Designing an antibody against an AlpA family regulatory protein

The target is an AlpA family phage regulatory protein from an unclassified Acidovorax, possibly just one domain of it. The site consists of a long loop and part of the C-terminal helix.

Target sequence: MALKAIPIQPDGADTDVPLKLIRRAELANMLGISRSMTYLKGKPDSRYFDPLFPVPIRIGVRMRCFLLSDVKKYLDALAQQRLAA

The starting design is an antibody Fv: VH: EVQLVQSGAEVKKPGESLKISCKGSGYTFTDFAIGWVRQMPGKGLEWMGFINPENGNTNYAPSFQGQVTISADKSISTAYLQWSSLKASDTAMYYCARAASSISPLLLASWGQGTLVTVSS VL: DIQMTQSPSSLSASVGDRVTITCRASQSVSLSLAWYQQKPGKAPKLLIYAADRLQSGVPSRFSGSGSGTDFTLTISSLQPEDFATYYCQQNLRAPATFGQGTKVEIK

Predicted structure:
């Protein structure tokens, strides 16, 4: 199992985010949180609710995934929260 | 159902003290911050600050720091806003609101009905 | 402090009109922008959070867009119950400042 270092580049280029679907387990790994926490962060009445957390899209009857572009927006927003602290 | 019920309208004179209340129900009170918002007559909304009821931590807007006290009694699921010495300029509607979560205390999801405070001679 | 400026301060519109209200932040607030509706004599009600996400129970004619400093609330087809004052609010950092409000009236 290898951790990939994602290069940090000055943003502003909207053409370099691939169209890709991310399953919840992969999102949890990317964020370094439990799978359970990904549900809590998306649940409005949870004490852990995060209003910026990516909203899953529905694939078929039971499958829910996340757009990589939405995950990137979330990570960028978290970086802005850090700078504003 | 989440509900925030505020104490009734108040008519006061300058220099008097006042403590108004906001009782939360239908959820675990200590899980969510309570914010306070002022609306002066005919004016917009002004964010005053919040309290985390679990630990008592507060945050105030600079213009309200030292002017009011935000507190809570978690044993009765109630947040408070109080003045030690009211001024005529404190005449306003005061709302409490439940934040989205303890980690998102600035987004105001559910609101109380408001408490009108009138300060006049 | 982050100042929030709404435009217009008021507008008149007819039922069925498309209404657009803008909100500008003095510095970037990323996606941390909410819209509230307030009717006379009533408490504000959260409509939109995270710039473009509808709060539960809010009709789909309401939509939000924007990021950073420039944000828009749109009502696609104005209804009689939509006549109210609308406020934006940044919630990136304290103090969680509101815009001055936009009053939407019947023409």

Each chain is numbered sequentially, and residues not marked heavy-chain or light-chain belong to the target. Nothing here is measured: the structures are predicted, and a computed interface score decides each outcome. Every variant is compared with its parent, the best design so far.

1. What does heavy-chain Ser101Tyr + light-chain Arg53Ser do to the starting design? The variant is far inferior by the score. In the parent, heavy-chain Ser101 in CDR-H3 lies against Arg47 and Phe49 and hydrogen-bonds to the Phe49 backbone, while light-chain Arg53 in CDR-L2 bonds to the backbone of Pro51, Leu52 and Phe53. The variant cannot be placed reliably, so crowding by tyrosine and the short reach of serine are only guesses.

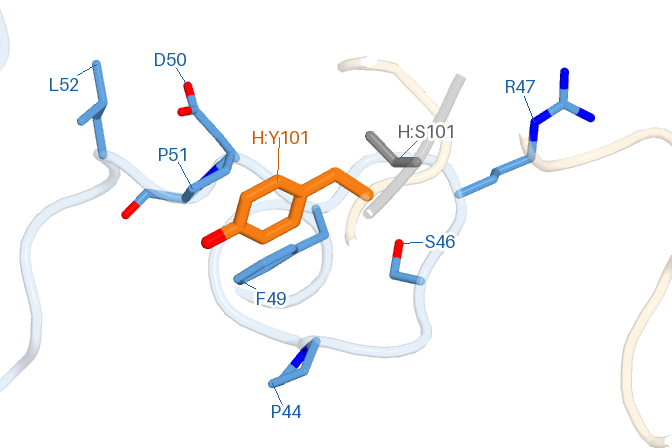
Heavy-chain Ser101Tyr, laid onto the parent's pose near Arg47 and Phe49, with the old side chain gray, the new one orange and target residues blue. Each close-up shows one of several predicted models, with close polar atoms joined by dashes; the text goes by what most predictions agree on, which may be fewer bonds.

2. How does heavy-chain Ser104Gly + Leu107Tyr fare? It scores far below the parent. Both original CDR-H3 residues rest on Pro51. Glycine may loosen the loop and tyrosine may be too bulky, but the predicted pose is too uncertain to tell.

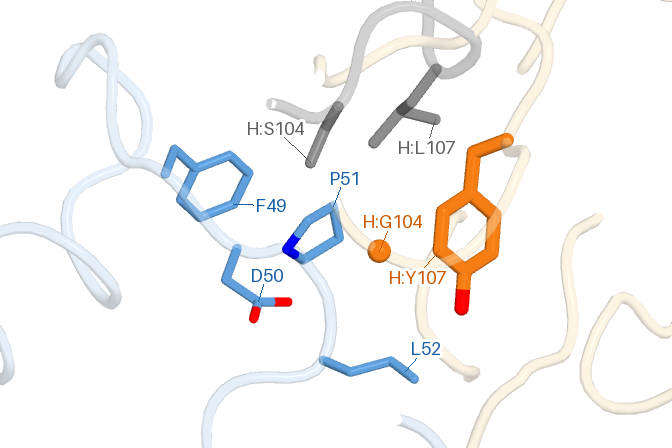
Heavy-chain Ser104Gly + Leu107Tyr beside Pro51 and Leu52.

3. What about heavy-chain Asp31Met + light-chain Ser30Pro? By the score, this pair is much inferior. The methionine in CDR-H1 still touches Arg47 but, being uncharged, gives up the salt bridge. The proline in CDR-L1 keeps Gln80 and adds Ala77, while heavy-chain contacts with Ser46, Arg47 and Phe49 fall away. The lost charge pair is a plausible cause.

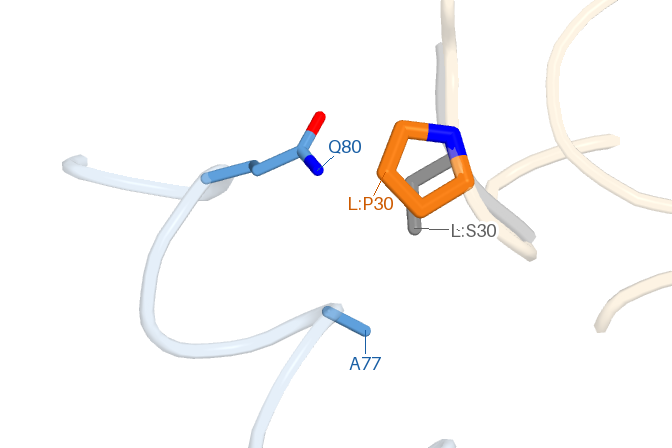
Light-chain Ser30Pro next to Ala77 and Gln80.

4. Where does heavy-chain Ala100Ile + Ser102Phe lead? It is superior by the score and becomes the parent. Isoleucine offers Phe49 more nonpolar surface than alanine does. Where serine only grazes Arg47, phenylalanine packs against it and forms a backbone-to-backbone hydrogen bond, although heavy-chain Ser101 loses touch with that arginine. Either substitution could supply the gain.

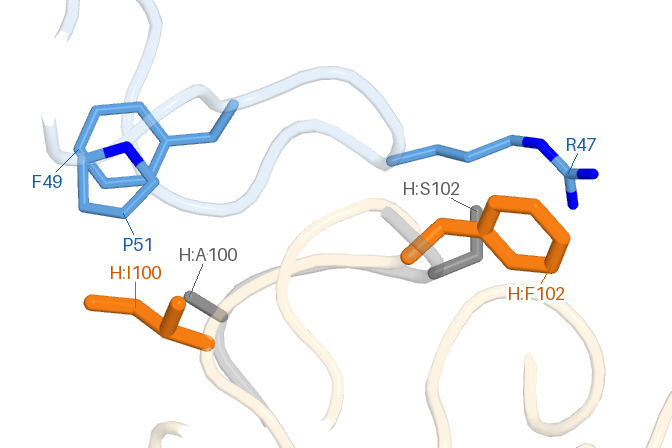
Heavy-chain Ala100Ile + Ser102Phe with Arg47, Phe49 and Pro51.

5. What follows from heavy-chain Ser101Asn + Leu107Tyr? The score puts it far behind the parent. Asparagine preserves the packing and hydrogen bond with Phe49, and tyrosine still meets Pro51. However, heavy-chain Ile103 loses Phe49 and Asp50, and light-chain Leu92 loses Ala84, suggesting that the larger side chains displace their neighbors.

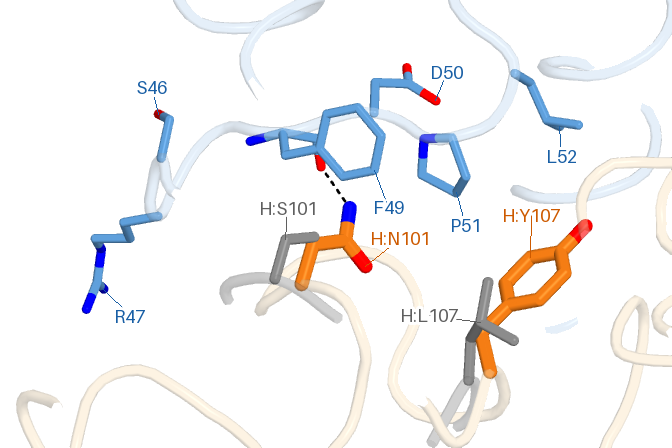
Heavy-chain Ser101Asn + Leu107Tyr near Phe49, Asp50 and Pro51.

6. Does heavy-chain Arg98Leu + light-chain Arg93Leu change the picture? Yes, it is inferior by the score. Heavy-chain Arg98, at the base of CDR-H3, forms a salt bridge with Asp45, whereas leucine there makes no lasting contact. In CDR-L3, leucine touches Ala84 just as arginine does, so the missing bridge is the likelier cost.

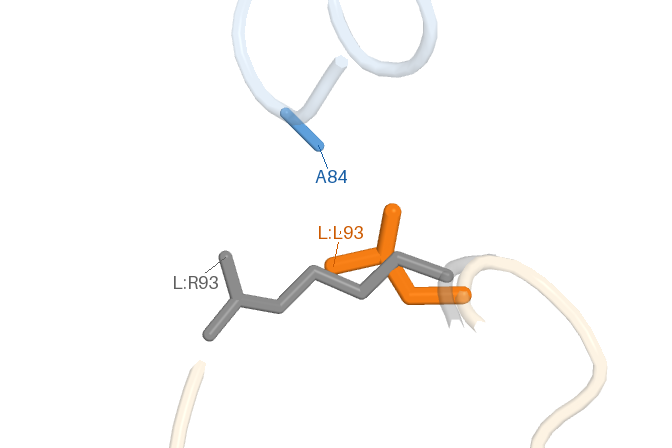
Light-chain Arg93Leu beside Ala84.

7. How does light-chain Leu92Ile + Arg93Lys compare? The score ranks it superior, and both substitutions carry forward. Isoleucine retains the contacts with Gln81 and Ala84, and lysine the one with Ala84. A hydrogen bond appears between light-chain Ser28 and Gln80, so these conservative changes may seat the light chain better on the helix.

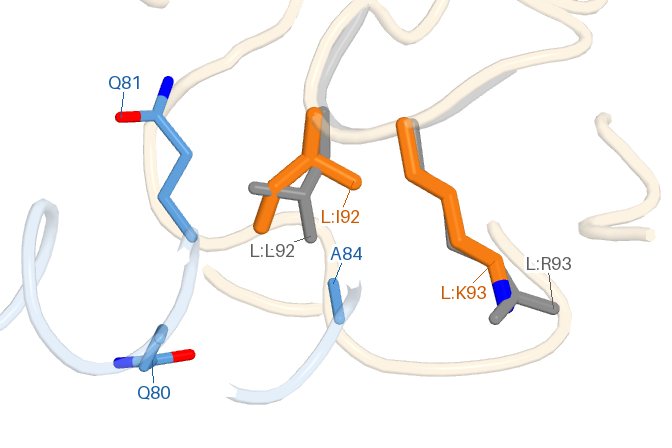
Light-chain Leu92Ile + Arg93Lys with Gln80, Gln81 and Ala84.

8. What comes of heavy-chain Leu107Phe + light-chain Arg53Val? This variant is far inferior by the score. Phenylalanine adds Leu52 to its Pro51 contact, and light-chain Ala50 also meets Leu52, while heavy-chain Ile103 loses Tyr48. Valine touches Val55, but its side chain cannot replace arginine's hydrogen bonds to the backbone of Pro51, Leu52 and Phe53. The extra packing probably cannot repay that loss.

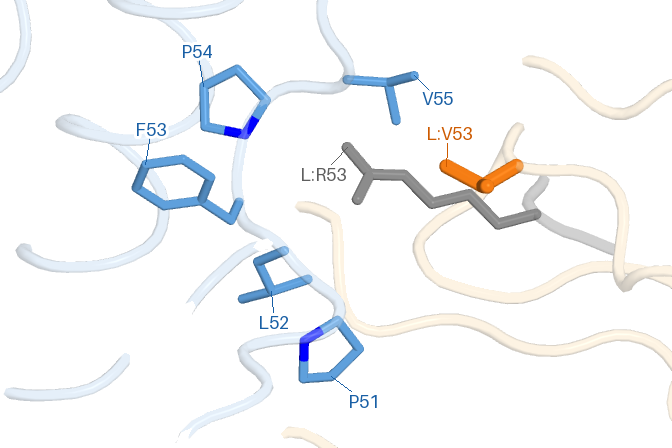
Light-chain Arg53Val near the target stretch from Pro51 to Val55.

9. What happens with heavy-chain Phe102Tyr + light-chain Ser30Asp? The score judges it inferior. Tyrosine keeps the packing and backbone bond with Arg47, and aspartate still touches Gln80. Yet light-chain Ser28 loses its bond to Gln80, light-chain Ile92 leaves Gln81, and heavy-chain Ile103 leaves Tyr48. The new negative charge may sit poorly near Asp76, though the tyrosine could also contribute.

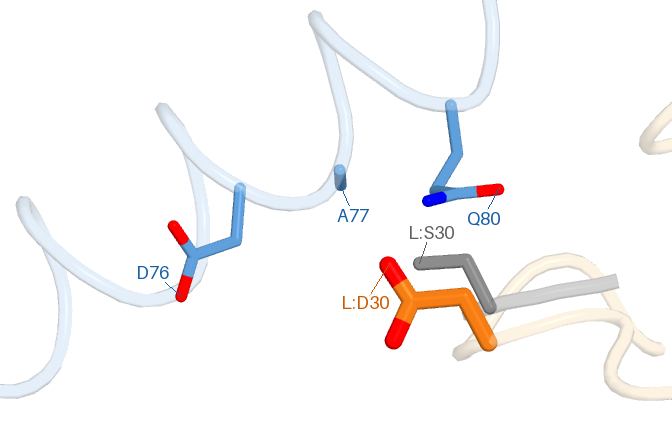
Light-chain Ser30Asp with Asp76, Ala77 and Gln80.

10. What does the score make of heavy-chain Phe32Tyr + Ser101His + light-chain Tyr49Arg? It finds the variant greatly inferior. In the parent, heavy-chain Phe32 contacts Ser46, heavy-chain Ser101 holds Phe49, and the light-chain framework residue Tyr49 covers Phe49 and Pro51. Arginine may suit that nonpolar patch badly, but no dependable pose emerges to show what goes wrong.

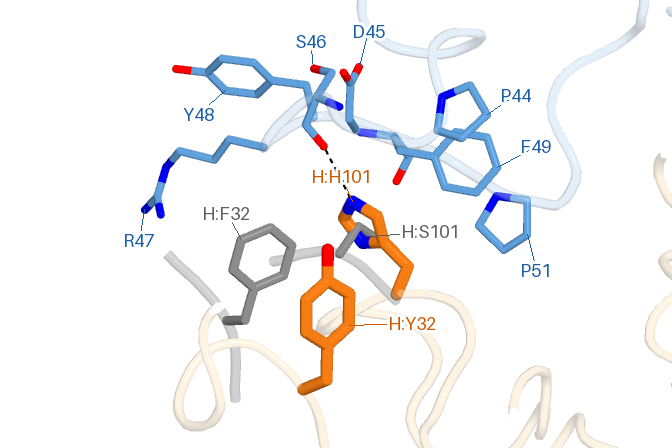
Heavy-chain Phe32Tyr + Ser101His near Ser46, Arg47 and Phe49.

11. And heavy-chain Phe102Pro + Ser104Phe? It falls far below the parent's score. Proline still touches Arg47 but loses the backbone hydrogen bond, perhaps because it has no amide hydrogen. The new phenylalanine reaches beyond Pro51 to Leu52 and Gln81. Meanwhile heavy-chain Asp31 loses its packing on Arg47 and heavy-chain Glu54 its salt bridge, so the hold on that arginine seems to loosen.

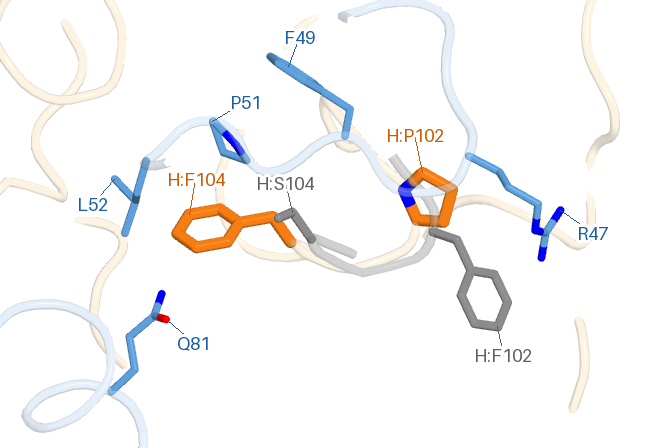
Heavy-chain Phe102Pro + Ser104Phe with Arg47, Pro51, Leu52 and Gln81.

12. What is the effect of heavy-chain Phe102Leu + light-chain Ser32Tyr + Ala94Pro? Superior by the score, this variant becomes the parent. Leucine preserves both interactions with Arg47, and light-chain position 94 stays clear of the target. In CDR-L1, serine only brushes Leu52 and Gln81, whereas tyrosine packs against Leu52, Ala77 and Gln81 and hydrogen-bonds to Gln81 and the Ala77 backbone. Spanning loop and helix makes it the likeliest contributor, although it is never tested alone.

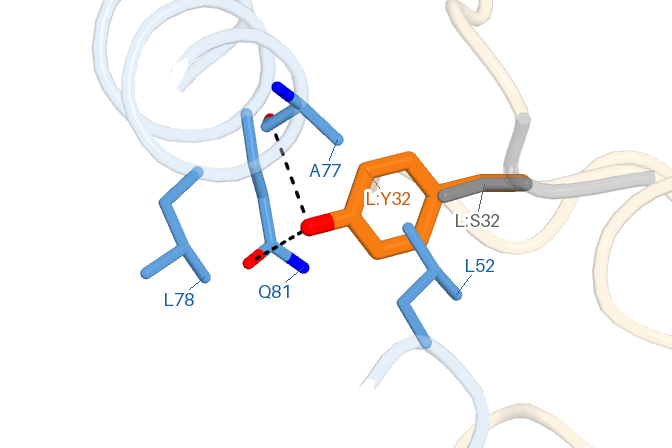
Light-chain Ser32Tyr among Leu52, Ala77, Leu78 and Gln81.

13. How does heavy-chain Ser104Thr + light-chain Tyr32Asp + Lys93Phe do? It is inferior by a wide margin. Threonine keeps Pro51 and adds a bond to the Phe49 backbone. Aspartate retains only the Gln81 hydrogen bond, giving up all the tyrosine's packing. Phenylalanine touches Ala84 and Ala85 but drops lysine's bond to the Ala84 backbone. The light-chain losses probably outweigh the gains.

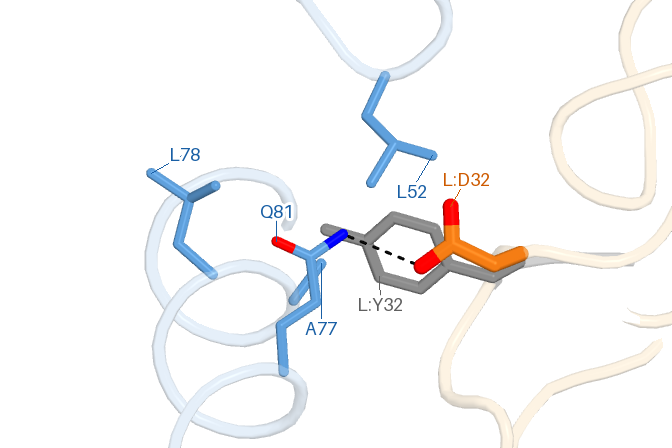
Light-chain Tyr32Asp with Leu52, Ala77 and Gln81.

14. Where does heavy-chain Asp31Tyr + light-chain Tyr32Leu + Ala50Met stand? By the score it is far inferior. The new tyrosine touches Arg47 without a salt bridge, and the bridge from heavy-chain Glu54 vanishes too. Leucine keeps Leu52 and Gln81 but loses Ala77 and both hydrogen bonds, while methionine adds Pro51 to its Leu52 contact. Nonpolar bulk seems a poor replacement for these polar bonds.

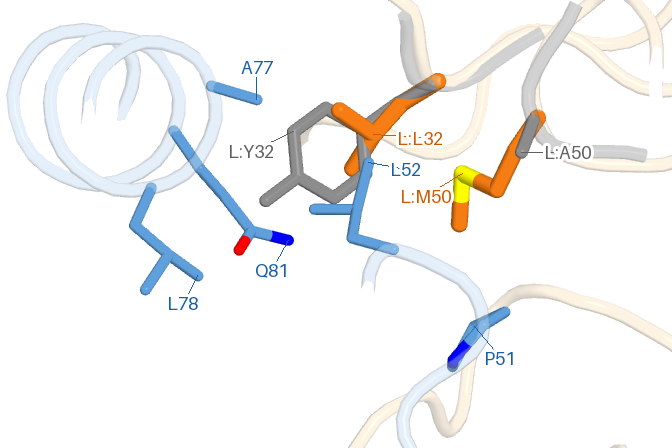
Light-chain Tyr32Leu + Ala50Met near Pro51, Leu52, Ala77 and Gln81.

15. What results from heavy-chain Glu54Met + Ser101Arg? The score is again much inferior. Methionine in CDR-H2 gives up the salt bridge to Arg47 and finds no stable partner. Arginine keeps the Phe49 contacts and gains a salt bridge with Asp50, but comes close to the positive Lys41. Heavy-chain positions 101 and 102 both lose Arg47, so repulsion and a disturbed loop may each contribute.

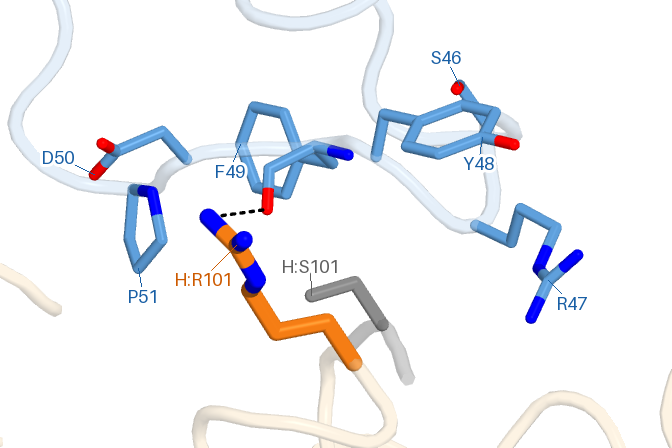
Heavy-chain Ser101Arg with Arg47, Phe49 and Asp50.

The best design overall is variant 12, far superior to the start by the score and with a confidently predicted interface. It carries heavy-chain Ala100Ile + Ser102Leu and light-chain Ser32Tyr + Leu92Ile + Arg93Lys + Ala94Pro.

Final sequence: VH: EVQLVQSGAEVKKPGESLKISCKGSGYTFTDFAIGWVRQMPGKGLEWMGFINPENGNTNYAPSFQGQVTISADKSISTAYLQWSSLKASDTAMYYCARAISLISPLLLASWGQGTLVTVSS VL: DIQMTQSPSSLSASVGDRVTITCRASQSVSLYLAWYQQKPGKAPKLLIYAADRLQSGVPSRFSGSGSGTDFTLTISSLQPEDFATYYCQQNIKPPATFGQGTKVEIK

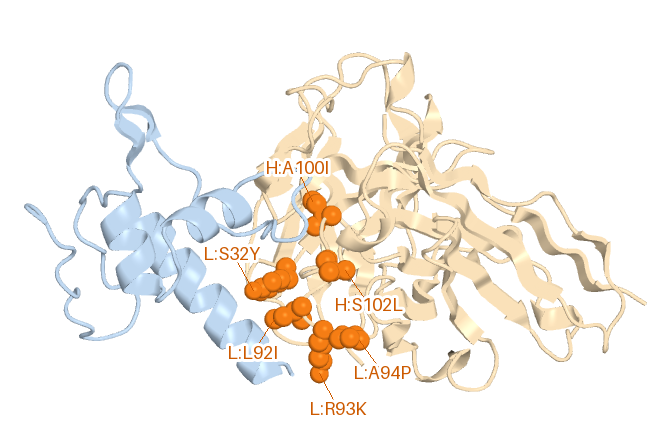
The final complex, with the target pale blue, the binder pale orange and side chains that differ from the start as orange spheres.

What does this target want from a binder? Since substitutions always come in groups, each preference is an inference. On the target loop, the predictions favor complementary charges: heavy-chain Asp31 and Glu54 for Arg47, and heavy-chain Arg98 for Asp45. They favor nonpolar side chains at heavy-chain 100, 102, 103 and 107 along Arg47 to Pro51, with small serines at 101 and 104. Light-chain Tyr49 covers Phe49 and Pro51, and light-chain Arg53 supplies a long hydrogen-bond donor for the backbone. Toward the helix, they favor light-chain Tyr32, which both packs and hydrogen-bonds, with light-chain Ile92 and Lys93 at Gln81 and Ala84.

The predictions disfavor trading salt bridges or hydrogen bonds for bulk, enlarging heavy-chain 101 or 104, and placing aromatics at heavy-chain 107, proline at heavy-chain 102 or aspartate at light-chain 30 or 32.